Biochemist: What surface of the target does this binder cover?

Structural biologist: It lies across a set of beta strands, where hydrophobic side chains are bordered by polar and charged ones. The target is a bacterial Activator of Hsp90 ATPase homologue 1/2-like C-terminal domain-containing protein, and the binder is a 65-residue minibinder. Every structure and effect here is computed rather than measured, resting on how a model rates the interface it predicts.

Biochemist: The target sequence is: MRSTINKTIVLPAKADQLFRMYLDADVHAAFTGAPARVSDVAGAPFEAFGGLLKGTMLSVIKPRLIVQSWRSVNFADDAPDSTLILSFSDEDGEGRIDLVHVDVPENDYQGVTGGWDSRYFEPWLSYLQNN

The starting binder is: DLDPKKIVVIRAKAGDKNITIAFINGFVVIYTADDIDQKKLEKFAEDYKKTTPDDLEVILINVAQ

A model of the two together, with the target as the first chain:
């Protein structure tokens, strides 16, 4: 069974800044606290947390939309990648991120769901508040 | 319904091939990870677009390609 994760968060920066932070490998690594490889080029590899997360950038529509494939080391070797969709929009002077994460395998669903908050959004907020 | 913040994910088929459609913030993202002929995928997306509001931006992705 593969499921969809939906999340929405508002962070204290404009949407175009959040978009650039996600796609800047050095900034991505700084706010998550782990090495990242990411770019705005469709077809380019994506890696985060030193290779614990991997994927491919599929579509990048500046500064509003990112679509990428996504897998963690917890996916079975023969499992297909999930698909991650991130939308960036302005909300009352702040940046809103809508996340739709499609085809997450059951064995990693709870971990991935919680990980978006604990590994991405909470550290991102902390980074913005201290920088 | 015109709420741009509403997120909807739809599972569809073109023949025996699985297609996912996500409505998100003014986008319609249409994608498949199945091995499908690109022209057939484009035809599906063109037909599907006719059923959606004209102001949505359609993004078509063939993941296997």
């Amino acid at each position: 069974m593969r499921s969809t994760i939906n999340k929405t968060i508002v962070l204290p920066a404009k949407a175009d800044q959040l978009f650039r932070m996600y796609l800047d490998a050095d900034v991505h690594a700084a706010f998550t606290g782990a090495p990242a490889r990411v770019s705005d080029v469709a077809g380019a590899p994506f890696e985060a947390f030193g290779g614990l997360l991997k994927g491919t950038m599929l579509s990048v529509i500046k500064p509003r939309l990112i679509v990428q494939s996504w897998r963690s080391v917890n996916f079975a070797d023969d499992a297909p990648d999930s698909t991650l969709i991130l939308s960036f929009s302005d909300e009352d002077g702040e940046g809103r991120i809508d996340l739709v994460h499609v085809d997450v395998p059951e064995n990693d669903y709870q971990g991935v769901t919680g990980g978006w908050d604990s590994r991405y959004f909470e550290p991102w907020l902390s980074y913005l508040q201290n920088n | 319904d015109l709420d741009p913040k509403k997120i909807v994910v739809i599972r569809a088929k073109a023949g025996d091939k699985n297609i996912t459609i996500a409505f998100i913030n003014g986008f319609v993202v249409i994608y498949t990870a199945d091995d499908i002929d690109q022209k057939k995928l484009e035809k599906f997306a063109e037909d599907y677009k006719k059923t959606t509001p004209d102001d949505l931006e359609v993004i078509l992705i063939n993941v296997a390609q």

The first candidate changes binder Val63 to Ile. What happens?

Structural biologist: Val63 sits in a loop and only grazes target Leu58. The candidate is predicted to bind more tightly and becomes the running best. Isoleucine rests properly against Leu58, so its extra carbon probably closes a small hydrophobic gap. Elsewhere, binder Lys5 loses its salt bridge to target Glu91.

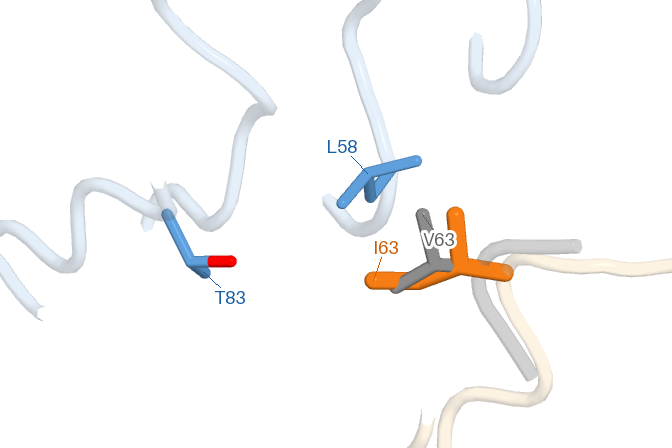
Binder Val63 to Ile near target Leu58 and Thr83, with the old side chain gray, the new one orange and target residues blue. Throughout, dashed lines are the polar contacts of just the one model drawn; some don't hold up in repeat predictions, and the text doesn't count them.

Biochemist: What about binder Phe27 to Asp together with Tyr31 to Asn?

Structural biologist: Both are on the third strand, Phe27 against target Arg64 and Leu65, and Tyr31 against target Thr83. By the model, this candidate is far less likely to bind than the running best, and it is set aside. It has no reliable placement on the target. Replacing two rings with small polar groups may remove too much packing, though this pair alone cannot apportion the loss.

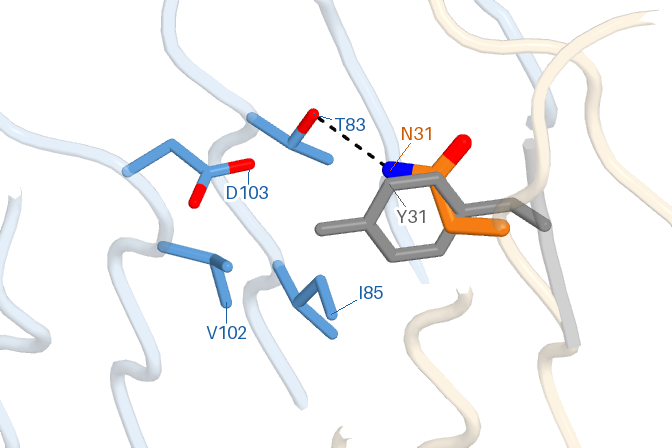
Binder Tyr31 to Asn, with target Thr83, Ile85, Val102 and Asp103.

Biochemist: And binder Arg11 to Pro with Val29 to Ala?

Structural biologist: Arg11, on the first strand, forms a salt bridge with target Asp103, while Val29, on the third, touches target Ile85. The pair is predicted to be strongly deleterious and is dropped. The model finds no convincing complex. Proline removes the charge and could disrupt the strand, and alanine offers less hydrophobic surface, so either might be responsible.

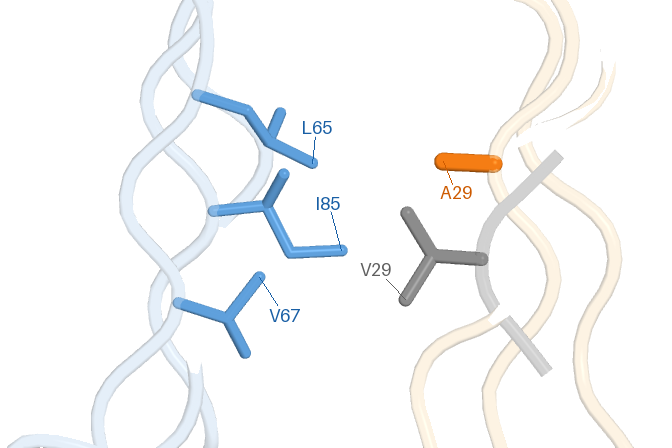
Binder Val29 to Ala, with target Leu65, Val67 and Ile85.

Biochemist: How does binder Ile24 to Thr fare?

Structural biologist: Ile24, on the second strand, nestles among target Ile85, Ser87, Asp98 and Val100. Predicted binding is much weaker, so isoleucine stays. The binder's position becomes too uncertain to read contacts from. Threonine keeps the branched shape that suits a strand but is smaller and carries a hydroxyl, which suggests that this spot needs nonpolar bulk.

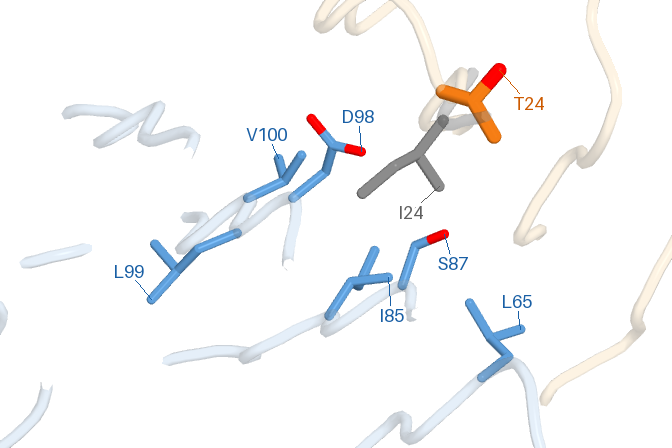
Binder Ile24 to Thr, overlaid on the earlier design's pose, with target Ile85, Ser87, Asp98 and Val100.

Biochemist: What does binder Asn25 to Gly do?

Structural biologist: This loop asparagine hydrogen-bonds to target Ser87, Ser89 and Asp98. The mutation is predicted to be beneficial, and it joins Ile63 in the running best. Glycine only brushes Ser87, but binder Lys5 regains its salt bridge with target Glu91, and also lies against target Arg96 and makes a backbone hydrogen bond with it. Glycine may let the loop turn with less strain, outweighing the lost hydrogen bonds.

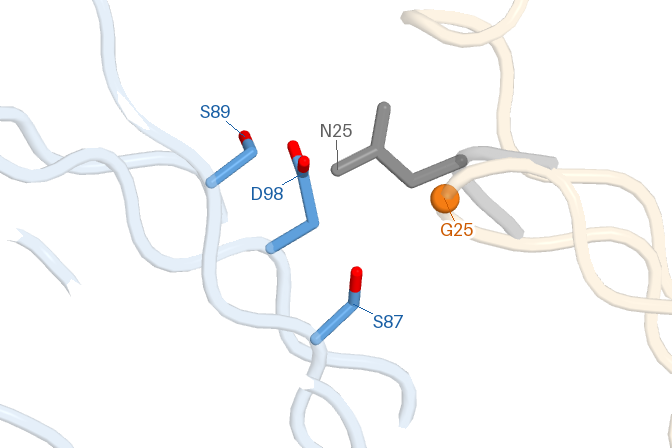
Binder Asn25 to Gly, with target Ser87, Ser89 and Asp98.

Biochemist: What comes of changing binder Ile59 to Tyr?

Structural biologist: Ile59 is on the fourth strand and meets target Ile61. The candidate is predicted to bind far more weakly than the running best and is not kept. No dependable arrangement of the two proteins emerges. Tyrosine's large ring may simply not fit where the isoleucine sits.

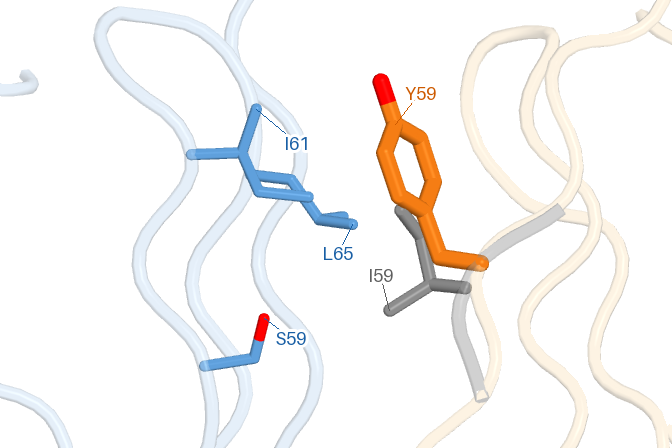
Binder Ile59 to Tyr, with target Ser59, Ile61 and Leu65.

Biochemist: And binder Ile59 to Val?

Structural biologist: Starting from the same contact with target Ile61, this mutation is predicted to be neutral, so the running best keeps isoleucine. Valine touches both Ile61 and Leu65 of the target. A compact, branched hydrophobic residue seems sufficient here, with or without the extra carbon.

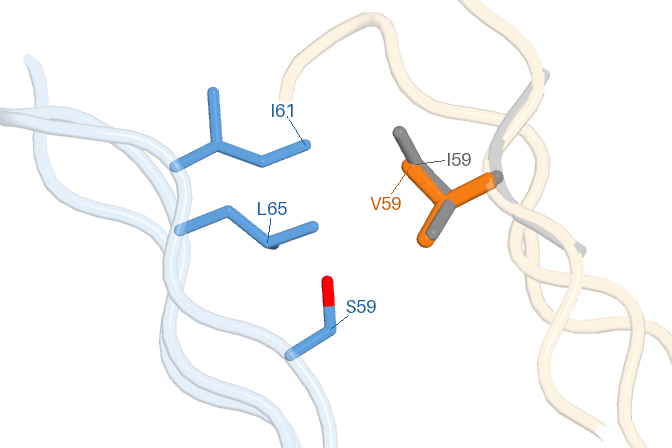
Binder Ile59 to Val, with target Ser59, Ile61 and Leu65.

Biochemist: What about binder Tyr31 to Val?

Structural biologist: The tyrosine leans on target Thr83. Predicted binding is about the same, and Tyr31 stays. Valine keeps that contact and adds target Val102. Binder Ile7 and Val9 change packing partners, and the salt bridge from binder Arg11 to target Asp103 disappears. The ring appears dispensable when a nonpolar, strand-friendly residue replaces it.

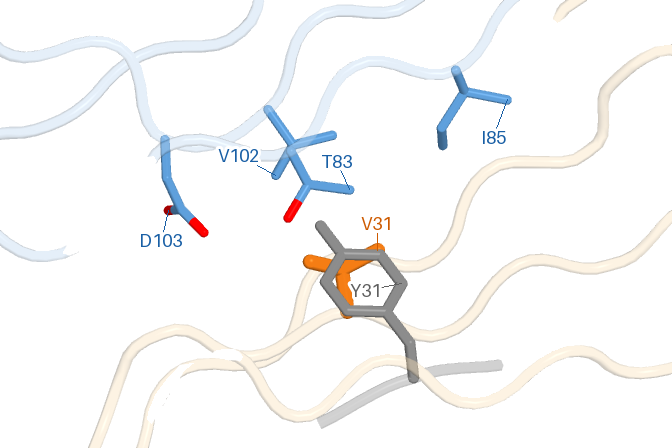
Binder Tyr31 to Val, with target Thr83, Ile85, Val102 and Asp103.

Biochemist: How does binder Arg11 to Lys compare?

Structural biologist: In the running best, Arg11 pairs with target Asp103. The model finds this candidate about as likely to bind, and arginine is retained. Lysine makes the same salt bridge, so either positive side chain seems to suit the acidic partner.

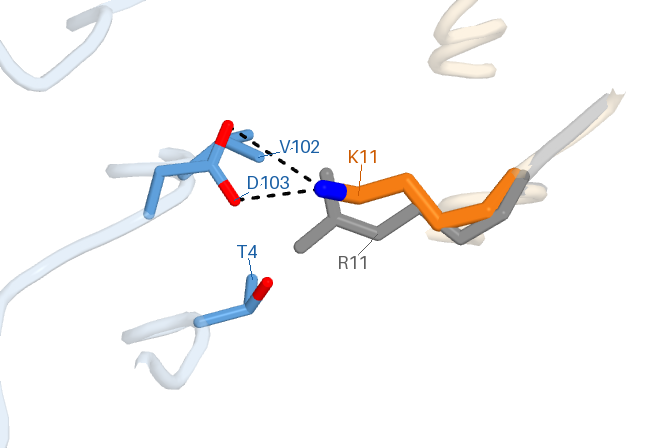
Binder Arg11 to Lys, with target Thr4, Val102 and Asp103.

Biochemist: What follows from binder Glu57 to Leu?

Structural biologist: Glu57, on the fourth strand, forms a salt bridge with target Arg64. The predicted effect is neutral, and the mutation is not carried forward. Leucine hardly reaches Arg64, which gains a backbone hydrogen bond with binder Gly25. That bond may compensate, or the salt bridge may contribute little, as is common for those exposed to water.

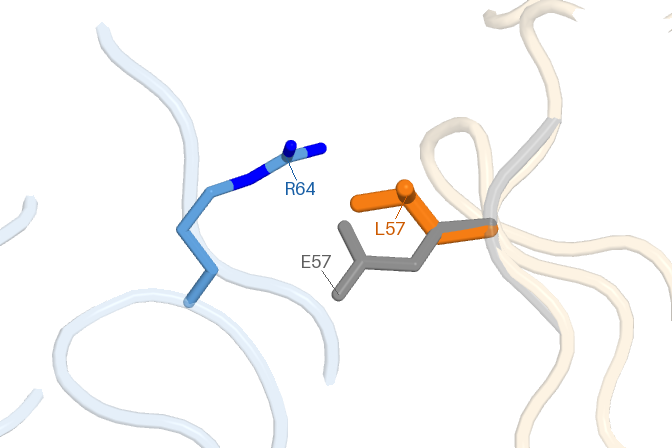
Binder Glu57 to Leu, with target Arg64.

Biochemist: And binder Val29 to Leu combined with Ile61 to Thr?

Structural biologist: Val29 contacts target Ile85, and the binder's Ile61, on the fourth strand, sits against target Leu58, Ser59 and Val67. Together the mutations are predicted to be highly deleterious, and both are discarded. The model cannot settle on a bound position. Leucine could crowd its site, and threonine could weaken a mostly hydrophobic contact, but their effects cannot be separated.

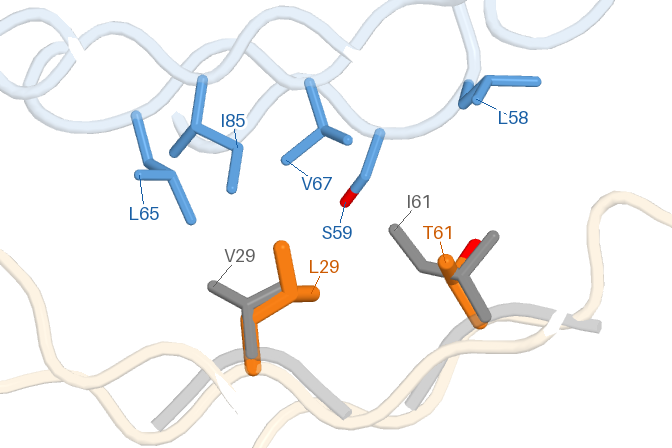
Binder Val29 to Leu and Ile61 to Thr, with target Leu58, Ser59, Val67 and Ile85.

Biochemist: What does binder Val29 to Ala do by itself?

Structural biologist: It trims the side chain that meets target Ile85. The candidate is predicted to bind much more weakly, so valine stays. There is no trustworthy complex to inspect, but losing two methyl groups plausibly leaves a cavity. This mutation could explain the earlier result with binder Arg11 to Pro, though that does not show proline to be harmless.

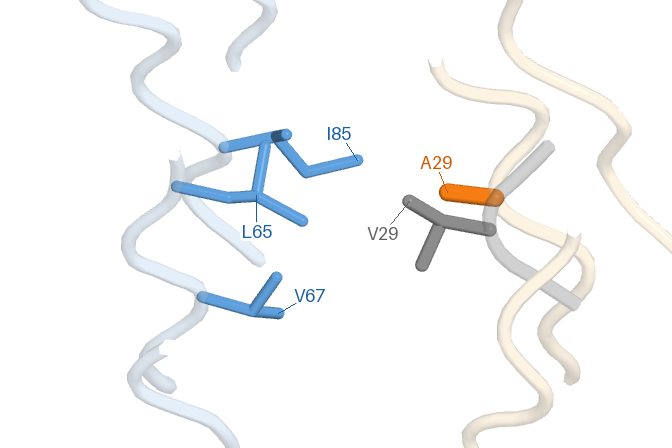
Binder Val29 to Ala, with target Leu65, Val67 and Ile85.

Biochemist: What about binder Arg11 to Asp?

Structural biologist: This reverses the charge that pairs with target Asp103. Binding becomes far less likely by the model, and the running best stands. Aspartate makes no consistent contact with the target. Packing shifts around binder Ile7, Val9 and Thr20, and binder Ile61 loses target Ser59. Since the Tyr31 to Val candidate loses the same salt bridge without a predicted penalty, repulsion from Asp103 or aspartate's poor fit to strands probably adds to the cost.

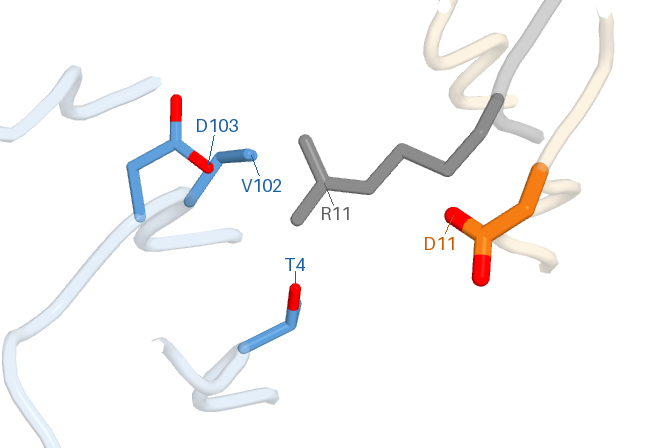
Binder Arg11 to Asp, with target Thr4, Val102 and Asp103.

Biochemist: And binder Val29 to Tyr?

Structural biologist: Here a large ring replaces the valine facing target Ile85. The mutation is predicted to be severely deleterious and is rejected. The binder is not placed with any certainty. With alanine also disfavored, and leucine part of a disfavored pair, the site appears closely matched to valine's size and shape.

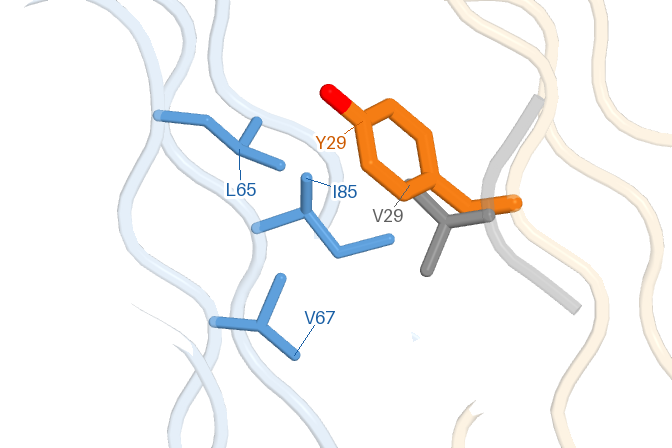
Binder Val29 to Tyr, with target Leu65, Val67 and Ile85.

Biochemist: How does binder Lys5 to Glu turn out?

Structural biologist: This loop lysine forms a salt bridge with target Glu91. It also lies along target Arg96 and makes a backbone hydrogen bond there, bringing two positive charges close. The reversal is predicted to be neutral, so lysine remains. Glutamate trades those contacts for a salt bridge with Arg96. With both charges nearby, the target can apparently accommodate either sign.

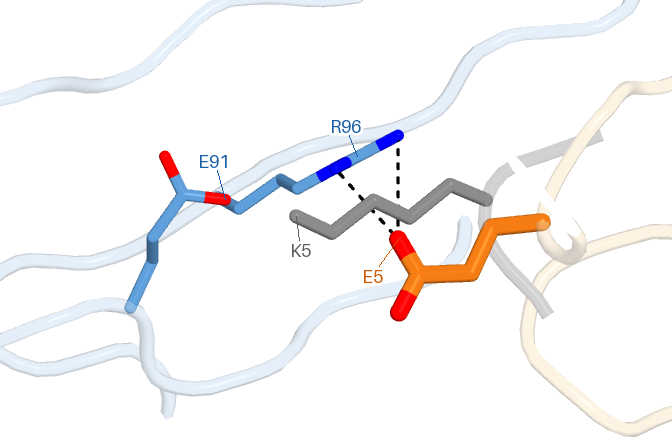
Binder Lys5 to Glu, with target Glu91 and Arg96.

Biochemist: What happens with binder Ile7 to Pro plus Leu56 to Trp?

Structural biologist: Both are in loops. Ile7 touches target Asn6 and Val100, while Leu56 has no persistent target contact. This candidate is predicted to bind more tightly, and both mutations enter the running best. Proline keeps the Val100 contact, and tryptophan likewise finds no steady partner. Binder Gly25 gains a backbone hydrogen bond to target Arg64, while binder Ile24 loses touch with target Leu99. These contacts do not clearly explain the gain. Proline might stiffen its loop, but neither mutation can be credited alone.

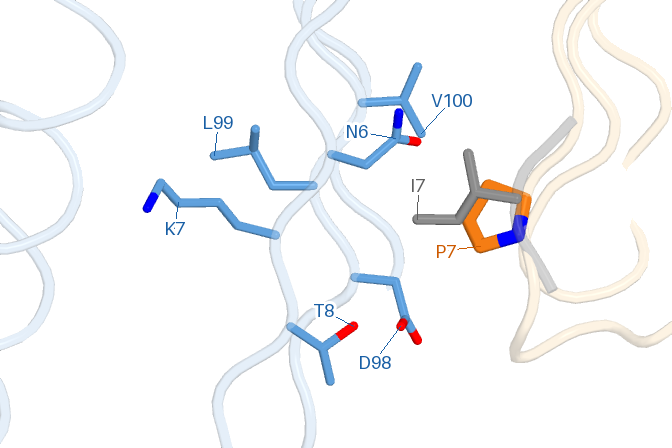
Binder Ile7 to Pro, with target Asn6, Asp98, Leu99 and Val100.

Biochemist: And binder Phe27 to Asp on its own?

Structural biologist: The ring rests on target Ile61, Arg64 and Leu65. Predicted binding is essentially unchanged, and phenylalanine is kept. Aspartate still touches Arg64 and Leu65 and adds a salt bridge with Arg64, which may offset the lost ring. Binder Ile59 picks up target Leu65, while binder Gly25 loses its hydrogen bond and binder Val29 its contact with target Ile85. The earlier double mutation's loss may therefore stem from Tyr31 to Asn or from the combination, although the surrounding sequence now differs.

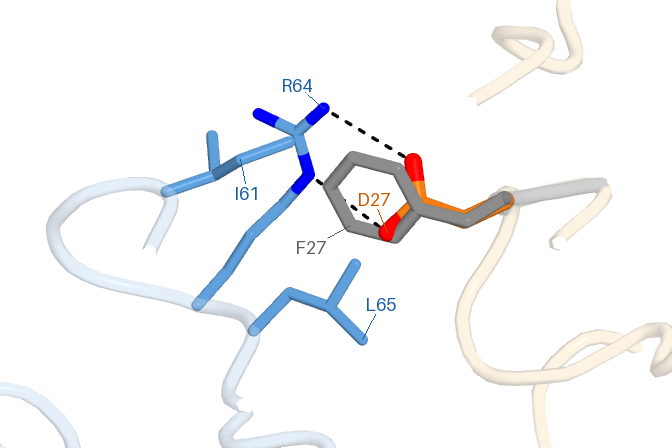
Binder Phe27 to Asp, with target Ile61, Arg64 and Leu65.

Biochemist: Which design is best overall?

Structural biologist: The one carrying Ile7 to Pro, Asn25 to Gly, Leu56 to Trp and Val63 to Ile. By the model, it is far more likely to bind than the start, and its interface is predicted with confidence.

Its sequence is: DLDPKKPVVIRAKAGDKNITIAFIGGFVVIYTADDIDQKKLEKFAEDYKKTTPDDWEVILINIAQ

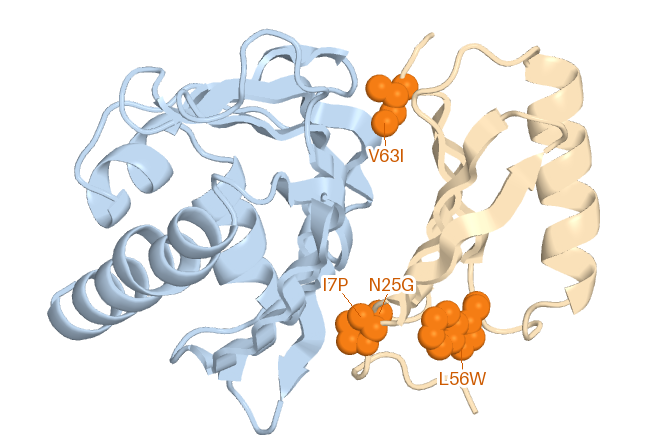
The whole final complex, with the target pale blue, the binder pale orange and side chains that differ from the start as orange spheres.

Biochemist: So what does this target want from a binder?

Structural biologist: The predictions favor a closely fitted hydrophobic center, with binder Ile24 and Val29 against target Ile85. Beside it they favor branched nonpolar binder residues: isoleucine or valine at 59, isoleucine at 63 to reach target Leu58, and probably isoleucine at 61, which is changed only in a pair. They also prefer glycine at binder position 25, arginine or lysine at 11 opposite target Asp103, and binder Pro7 and Trp56 taken together.

Other binder positions are more forgiving when changed singly: 5 accepts lysine or glutamate, 27 phenylalanine or aspartate, 31 tyrosine or valine, and 57 glutamate or leucine. The predictions argue against a smaller polar residue at 24, shrinking or enlarging 29, a bulky ring at 59, a negative charge at 11, and small polar residues at 27 and 31 together.